Reading the interface of a minibinder for H/ACA ribonucleoprotein complex subunit 2

The starting design is a 66-residue, three-helix minibinder that lies against H/ACA ribonucleoprotein complex subunit 2 from Parabasalia. All structures and mutation effects here are computed, not measured.

Target: MGKHHTRTVPLIPIASPVAGHRLTKKIKELISTSCESKNLVYGVKDTKKLLQKNEKGLAVFGGNVTPMDVITHLPAMCENKKQPYVFLSTKEEISAAAQRTSAVACVVIREPKDADTKAKYDEIVSEINALNNPEPTEE

Starting binder: DWAEYFKSLSEEELEEVIREFAAENLKTILKYIAEEAGEDDEELARRYYRILYRLFKRGIRRILAQ

Computed backbone of the complex, before any changes:
């Protein structure tokens, strides 16, 4: 009893890109700030609605969401609509940063209006884009 | 464990699994895009299939590289 206290949960096959430690910390801080300013969208249903309306935001998904098919349409929609997105290792990290007591499979950080927060948001989006395109495509 | 499963596959078997993941998840997406697509459902479905294929291939390669 009490086994598996370690977090060796494998990521779901669609989880890419996955934020590293440094980027995860930045994302968690941005989630927390956005939660306090009421600029955070929660859950699969509301994320789908945001994407269908082409509203701008950074989608953050849990890499351990089960069953996987609950969430797989959302990264695909992000790709189609050219919305930024990223996976964290676990949905529990998302929930903790969003100050939720129950696990949340995903959130969307709406594009901030505050200039300081917007700068952090833009930096994070730029880092995520670098993960997807490791060779710069400057022209 | 996904890593052990994927490592057990030949390249041909892995490619088939990637296609199967993409096809199965496309069914869910088609429900959502039917509301948006109007007349181009087939082309939109092909575009989402290509997206899903690429995402699963990248994710599975990441898992294998671990």
């Amino acid at each position: 009893m009490g086994k598996h206290h370690t977090r060796t949960v494998p990521l779901i096959p669609i989880a890419s890109p996955v934020a590293g430690h440094r980027l995860t910390k930045k994302i968690k801080e941005l989630i927390s700030t956005s939660c306090e300013s009421k600029n955070l969208v929660y859950g699969v249903k509301d994320t789908k609605k945001l994407l269908q309306k082409n509203e701008k935001g950074l989608a953050v998904f849990g890499g351990n969401v089960t069953p996987m098919d609950v969430i797989t349409h959302l990264p695909a929609m992000c790709e189609n609509k050219k919305q930024p997105y990223v996976f964290l290792s676990t949905k529990e990290e998302i929930s903790a940063a969003a100050q939720r007591t129950s696990a949340v499979a995903c959130v969307v950080i709406r594009e901030p209006k505050d200039a300081d927060t917007k700068a952090k948001y833009d930096e994070i989006v730029s880092e995520i884009n670098a993960l997807n395109n490791p060779e710069p495509t400057e022209e | 464990d996904w890593a052990e499963y994927f490592k057990s596959l030949s390249e041909e078997e892995l490619e088939e699994v990637i296609r199967e993941f993409a096809a199965e998840n496309l069914k869910t997406i088609l429900k959502y895009i039917a509301e948006e697509a109007g007349e181009d459902d087939e082309e939109l479905a092909r575009r989402y299939y290509r997206i899903l294929y690429r995402l699963f291939k990248r994710g599975i390669r990441r898992i294998l590289a671990q």

Helix 3 of the binder supplies most of the interface, spanning the target's loop around P13 to S16 and its helical surface from P75 to N80. Helix 2 rests on target M68, T72 and H73, while helix 1 touches target P13. Each variant mutates the binder and is compared with the baseline, the best design so far.

Do F6E, Y48V and L55F together raise, lower or preserve binding?

Prediction: They lower it sharply. In the baseline, F6 touches target P13, Y48 covers target A76, M77 and N80, and L55 sits against target I14, P75 and E79. The variant cannot be placed reliably, so the added charge, shortened side chain and bulkier ring all remain suspects.

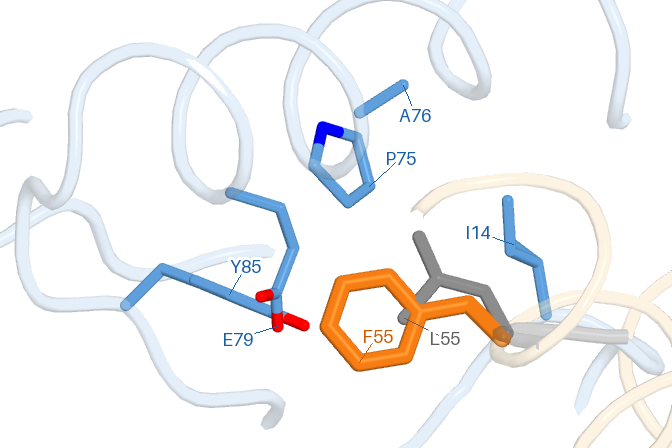
L55F overlaid on the earlier pose near target I14, P75 and E79, with the old side chain gray, the new orange and target residues blue. Here and below, any dashes link polar atoms that lie close in one sampled model; some don't hold up in repeat predictions, and the text doesn't count them.

Are R58W and I60T likely to hurt the interaction?

Prediction: Yes, probably badly. On helix 3, R58 lies against target S16 and hydrogen-bonds to target N132, while I60 only grazes target P13. No dependable pose emerges. Tryptophan may be a poor substitute for arginine's long polar reach.

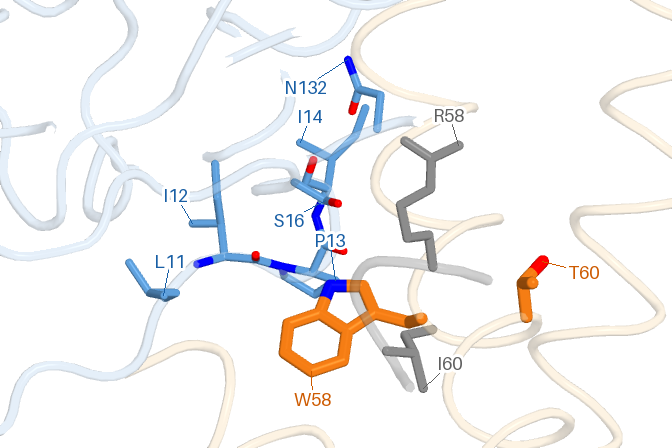
R58W and I60T overlaid on the earlier pose near target P13, S16 and N132.

Is the F21W, Y32R, I60M variant a gain or a loss?

Prediction: Seemingly a large loss. W21 keeps target M68 and adds I14, and M60 still just brushes target P13. R32 hydrogen-bonds to target H73 but gives up the tyrosine's contact with target K48, whose positive charge may repel it. Binder F6 also leaves target P13.

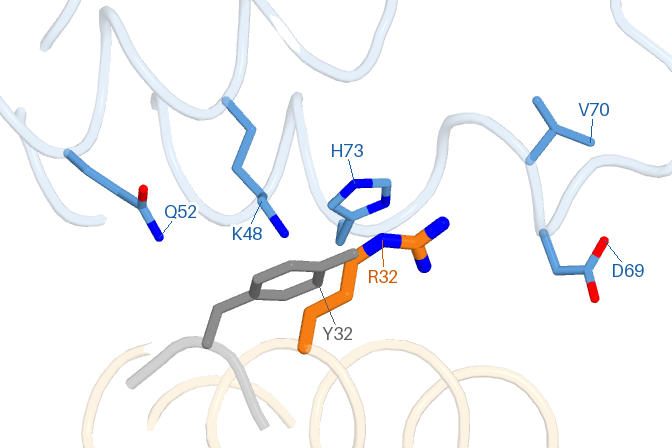
Y32R beside target K48 and H73.

What do R58T and G59I do to binding?

Prediction: They lower it greatly. T58 loses arginine's contacts with target S16 and N132. I59 presses on target I12 and I14 where glycine hardly touched the loop. The binder shifts and its N25 loses a hydrogen bond to target T72, suggesting that the new bulk displaces it.

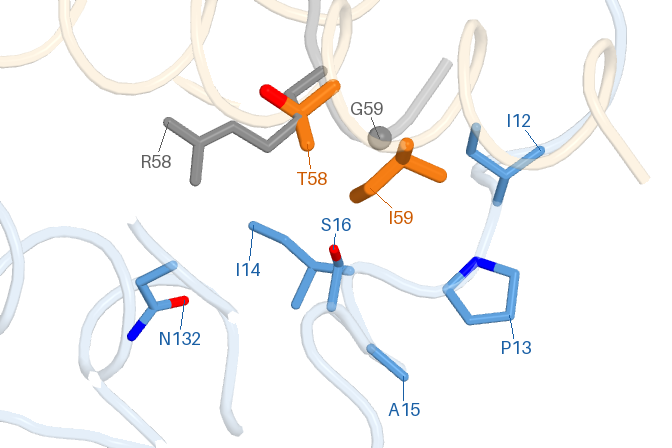
G59I and R58T near target I12, I14, S16 and N132.

Would F21V and L55T hurt the interaction?

Prediction: Yes, likely severely. F21 on helix 2 covers target M68, and L55 on helix 3 reaches target I14 and P75. Both replacements are shorter and plausibly leave these nonpolar surfaces uncovered, though the model finds no reliable pose to confirm it.

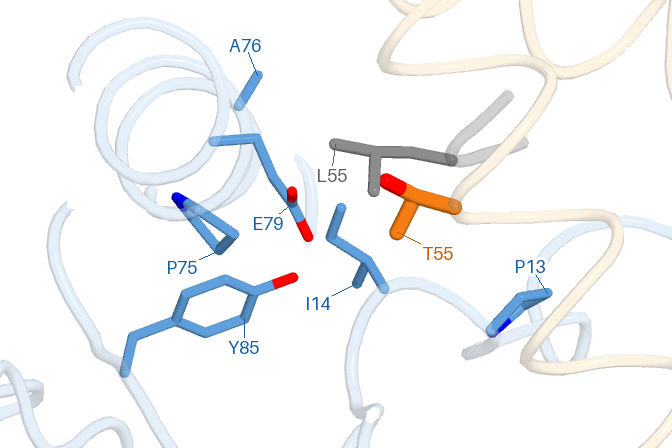
L55T near target I14, P75 and E79.

Does the R54I, L55H variant gain or lose?

Prediction: It seems to lose heavily. Isoleucine cannot form R54's salt bridge to target E79, and histidine brings a polar ring to leucine's place beside target I14 and P75. With the pose uncertain, either could be responsible.

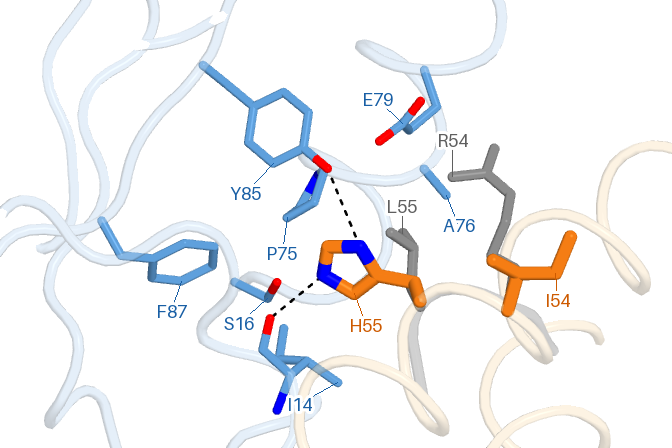
L55H and R54I around target I14, P75 and E79.

Is binding raised, lowered or preserved by L55Q and R62K?

Prediction: Lowered. Q55 hydrogen-bonds to target Y85 and the backbone of P75 but loses leucine's contact with target I14. K62 still touches target V18 but drops arginine's bond to the target A15 backbone. The new polar contacts apparently fail to repay these losses.

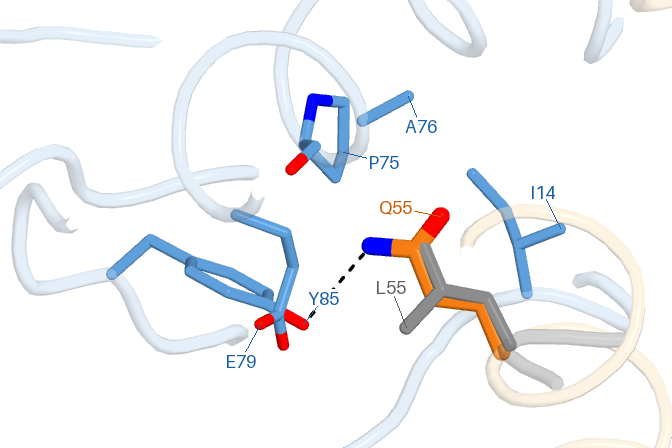
L55Q among target I14, P75, E79 and Y85.

Are Y5D, Y32E and I63Q likely to harm the interaction?

Prediction: No, they should help. E32 keeps the tyrosine's contacts with target K48 and H73 and adds a salt bridge and backbone hydrogen bond to K48. Q63 trades packing on target P13 for hydrogen bonds to the backbone of target L11 and I12. Position 5 has no lasting contact either way, but the binder's first three residues now engage target P10 and L11.

Charge pairing and backbone bonding plausibly explain the gain, though no mutation is tested alone. All three enter the baseline.

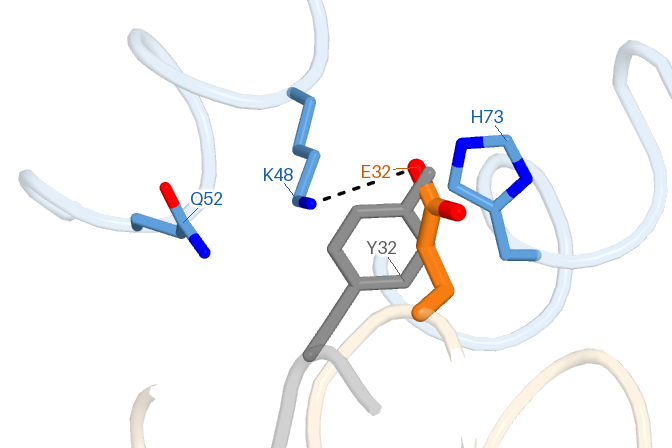
Y32E beside target K48, Q52 and H73.

Is the A3V, I60V variant a gain or a loss?

Prediction: Seemingly neither. V3 rests on target P10 as alanine does. V60 keeps isoleucine's contact with target P13 and shows a backbone hydrogen bond to it, which needs no particular side chain. These conservative swaps are not kept.

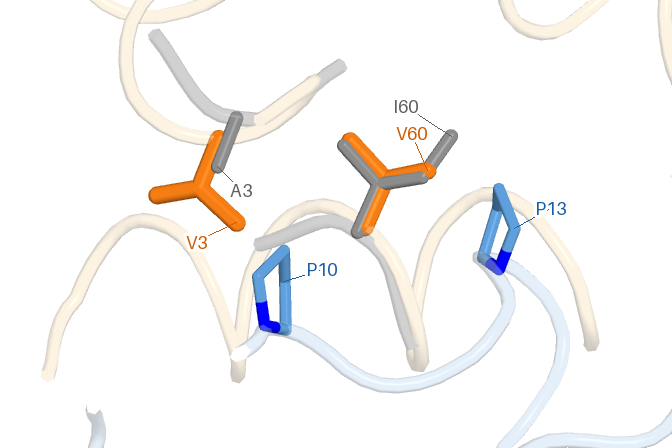
I60V and A3V beside target P13 and P10.

How do D1Y, E36N and R62Y affect binding?

Prediction: They lower it. Y1 keeps target P10, but binder W2 and A3 lose it. In a binder loop, N36 drops glutamate's hydrogen bond to target Q52. Y62 leans on target V18 in place of arginine's bonds to target S16 and the L131 backbone, probably a poor exchange.

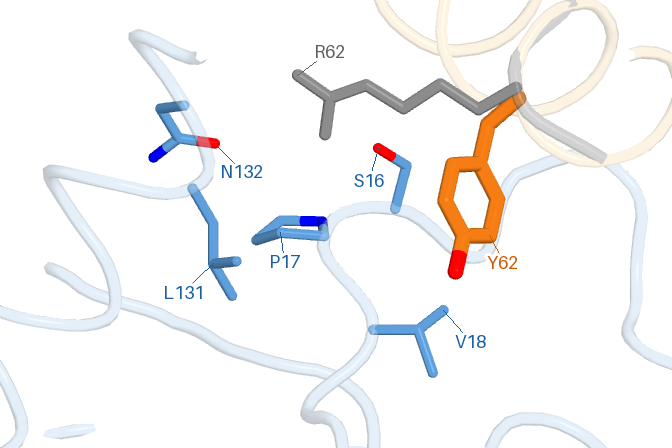
R62Y near target S16, V18 and L131.

Would I29F, I60M and Q63M hurt the interaction?

Prediction: Yes, probably a great deal. F29 adds target M77 to its H73 contact, and M60 stays on target P13. M63 also settles on P13, but its side chain cannot replace glutamine's bonds to the target L11 and I12 backbone. The binder's first three residues release target P10, so an anchor at this end seems lost.

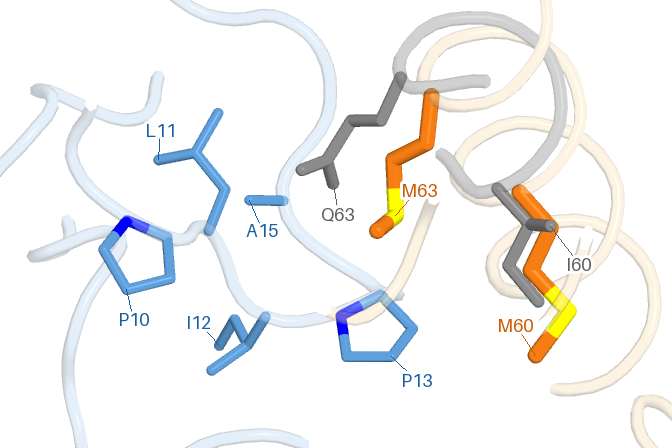
Q63M and I60M along target P10 to P13.

Do N25Y, I51V and G59H amount to a gain or a loss?

Prediction: Seemingly a major loss. Y25 touches target T72 without asparagine's hydrogen bond, and the shorter V51 loses target A76. H59 contacts target P13 and bonds to S16, yet the binder shifts, pulling its F21 off target M68. Crowding at position 59 is again a plausible cause.

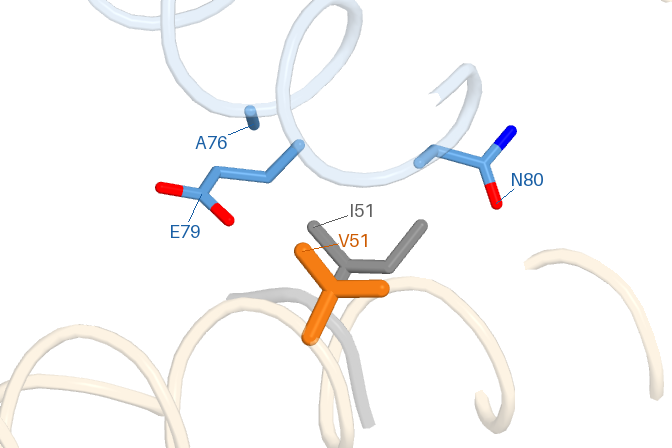
I51V near target A76, E79 and N80.

Do F21Y, I51R and F56V raise, lower or preserve binding?

Prediction: They lower it steeply, leaving no trustworthy pose. In the baseline, F21 and F56 share target P13 and M68, with F56 also reaching I14 and T72, while I51 covers target A76. Adding a hydroxyl, introducing a charge and removing a ring could each disturb this nonpolar packing.

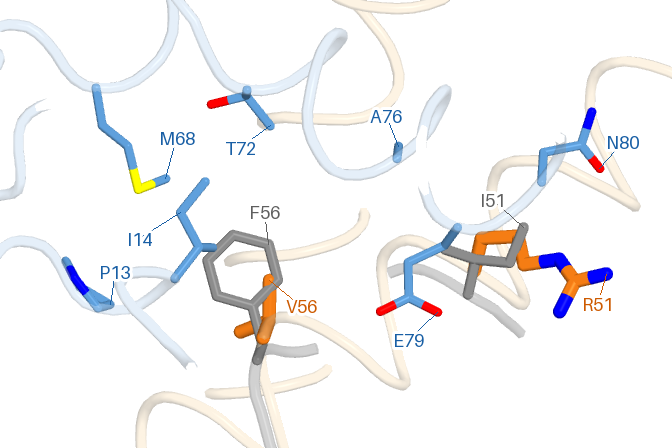
F56V and I51R near target P13, I14, M68 and A76.

Are E4K, R58L and R62F likely to damage the interaction?

Prediction: Yes, likely severely. E4 only skims target R7, but R58 now bonds to target S16, Y85 and N132 and pairs with E79, while R62 bonds to target S16 and L131. Leucine and phenylalanine side chains can make none of these bonds, which may explain why no convincing pose remains.

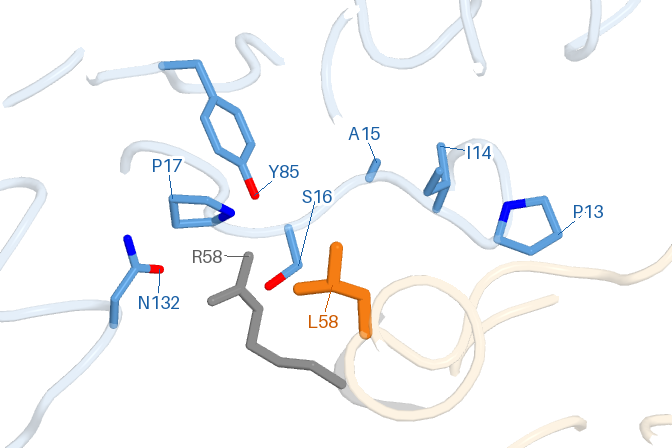
R58L overlaid on the earlier pose near target S16, Y85 and N132.

Is the N25Y, I29A variant a gain or a loss?

Prediction: Seemingly a gain. Y25 gives up asparagine's hydrogen bond but spreads across target M68, D69 and T72. A29, one turn along helix 2, keeps target H73. Binder T28 and I33 gain contacts with target D69 and H73, and binder E35 pairs with target K48.

The small alanine may make room for the tyrosine and let the helix settle. N25Y also appears in an earlier losing variant, so its effect may depend on its companions. Both mutations join the baseline.

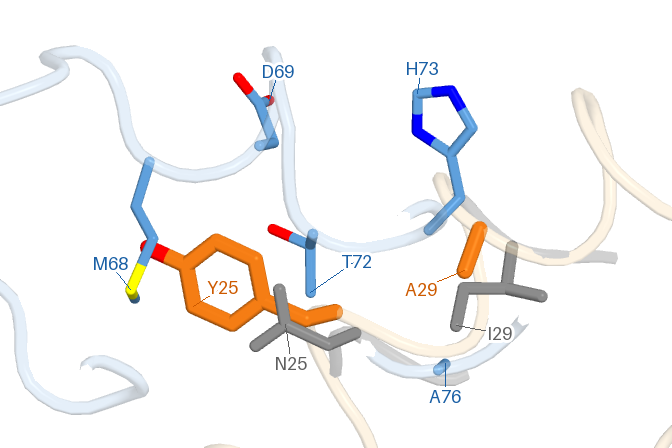
N25Y and I29A against target M68, D69, T72 and H73.

What happens to binding with A3L and T28K?

Prediction: It is roughly preserved. L3 stays on target P10, and K28 adds a salt bridge to threonine's contact with target D69. The contacts do not explain why the extra pairing brings no benefit. The baseline stands.

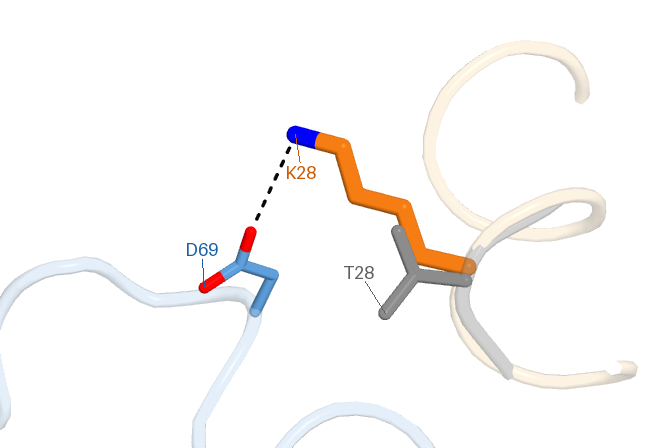
T28K beside target D69.

Would E35S and F56D hurt the interaction?

Prediction: Yes, probably badly, and the binder has no reliable placement. Serine cannot keep E35's salt bridge to target K48. Aspartate puts a charge where F56 covers target P13, I14, M68 and T72, likely a costly change on so nonpolar a surface.

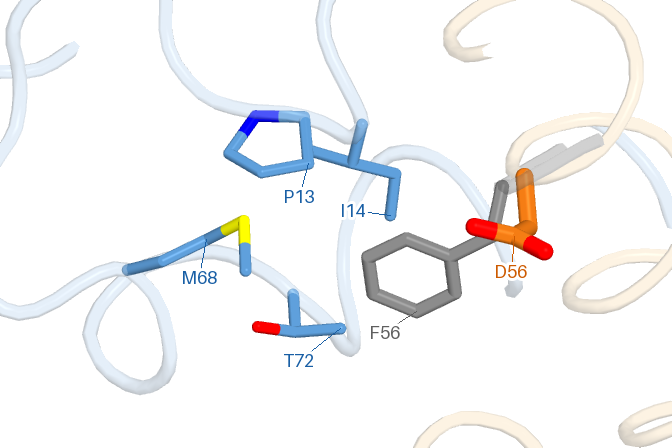
F56D overlaid on the earlier pose near target P13, I14, M68 and T72.

Does the I18Y, G59A variant gain or lose?

Prediction: It seems to lose heavily. Position 18 on helix 2 has no persistent target contact before or after. A59 presses on target P13 and the binder shifts, taking its Y25 off target M68 and D69. Even a methyl group may be too much here, although Y18 could act indirectly.

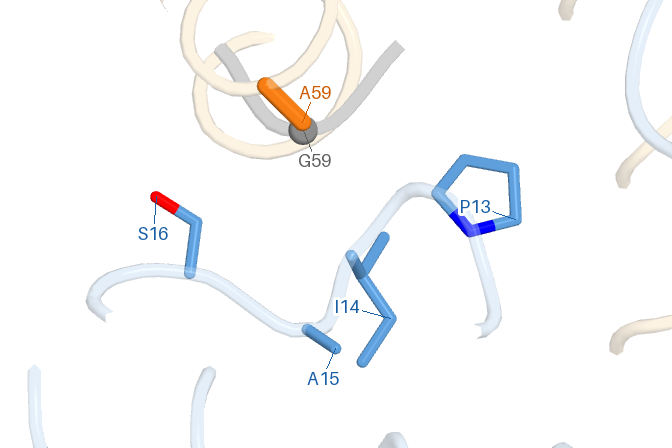
G59A beside target P13 to S16.

Is binding raised, lowered or preserved by W2H, L14R and R47K?

Prediction: Lowered. H2 loses tryptophan's packing on target P10 and P13 and its bond to the L11 backbone, and binder I60 also leaves P13. Position 14 stays out of contact, while K47 gains a hydrogen bond to target N80. The smaller ring at position 2 probably loosens the hold on the loop.

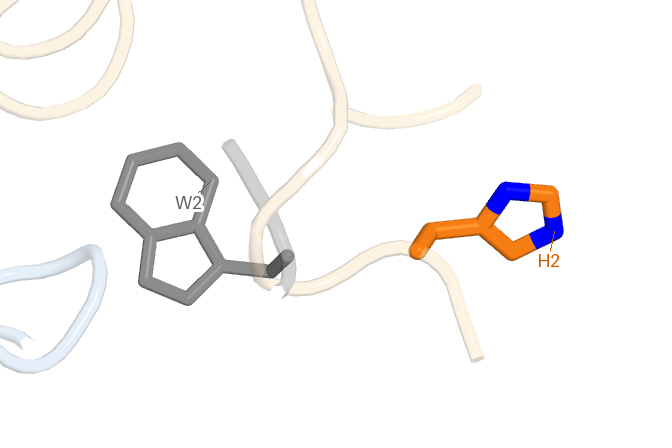
W2H, with the old binder overlaid on the new pose and no target residue near enough to draw.

The best design carries Y5D, N25Y, I29A, Y32E and I63Q. Its predicted binding is far better than the starting design's, and its interface is modelled with confidence.

Final binder: DWAEDFKSLSEEELEEVIREFAAEYLKTALKEIAEEAGEDDEELARRYYRILYRLFKRGIRRQLAQ

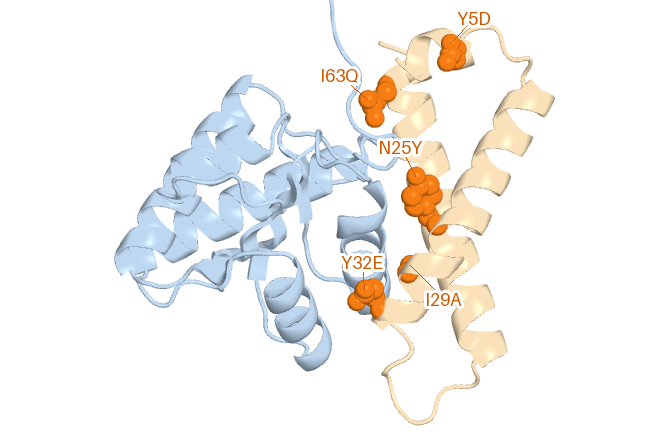
The final complex, with the target pale blue, the binder pale orange and side chains that differ from the start as orange spheres.

The predictions favor a nonpolar center, with binder F21 and F56 over target P13 and M68, L55 against target I14 and P75, and Y48, I51 and L52 around target A76. On helix 2, they favor an aromatic Y25 paired with a small A29, and acidic residues at 32 and 35 facing target K48.

Along the target's loop, they favor a large ring at binder position 2, glutamine at 63 for backbone hydrogen bonds, and glycine at 59, where every replacement comes with a shifted pose. Arginines at binder positions 54, 58 and 62 suit the polar patch of target E79, S16 and N132.

Because mutations come in groups, these preferences are inferences. They argue against shrinking or charging the central side chains, removing those arginines, crowding position 59, or putting a positive charge opposite target K48.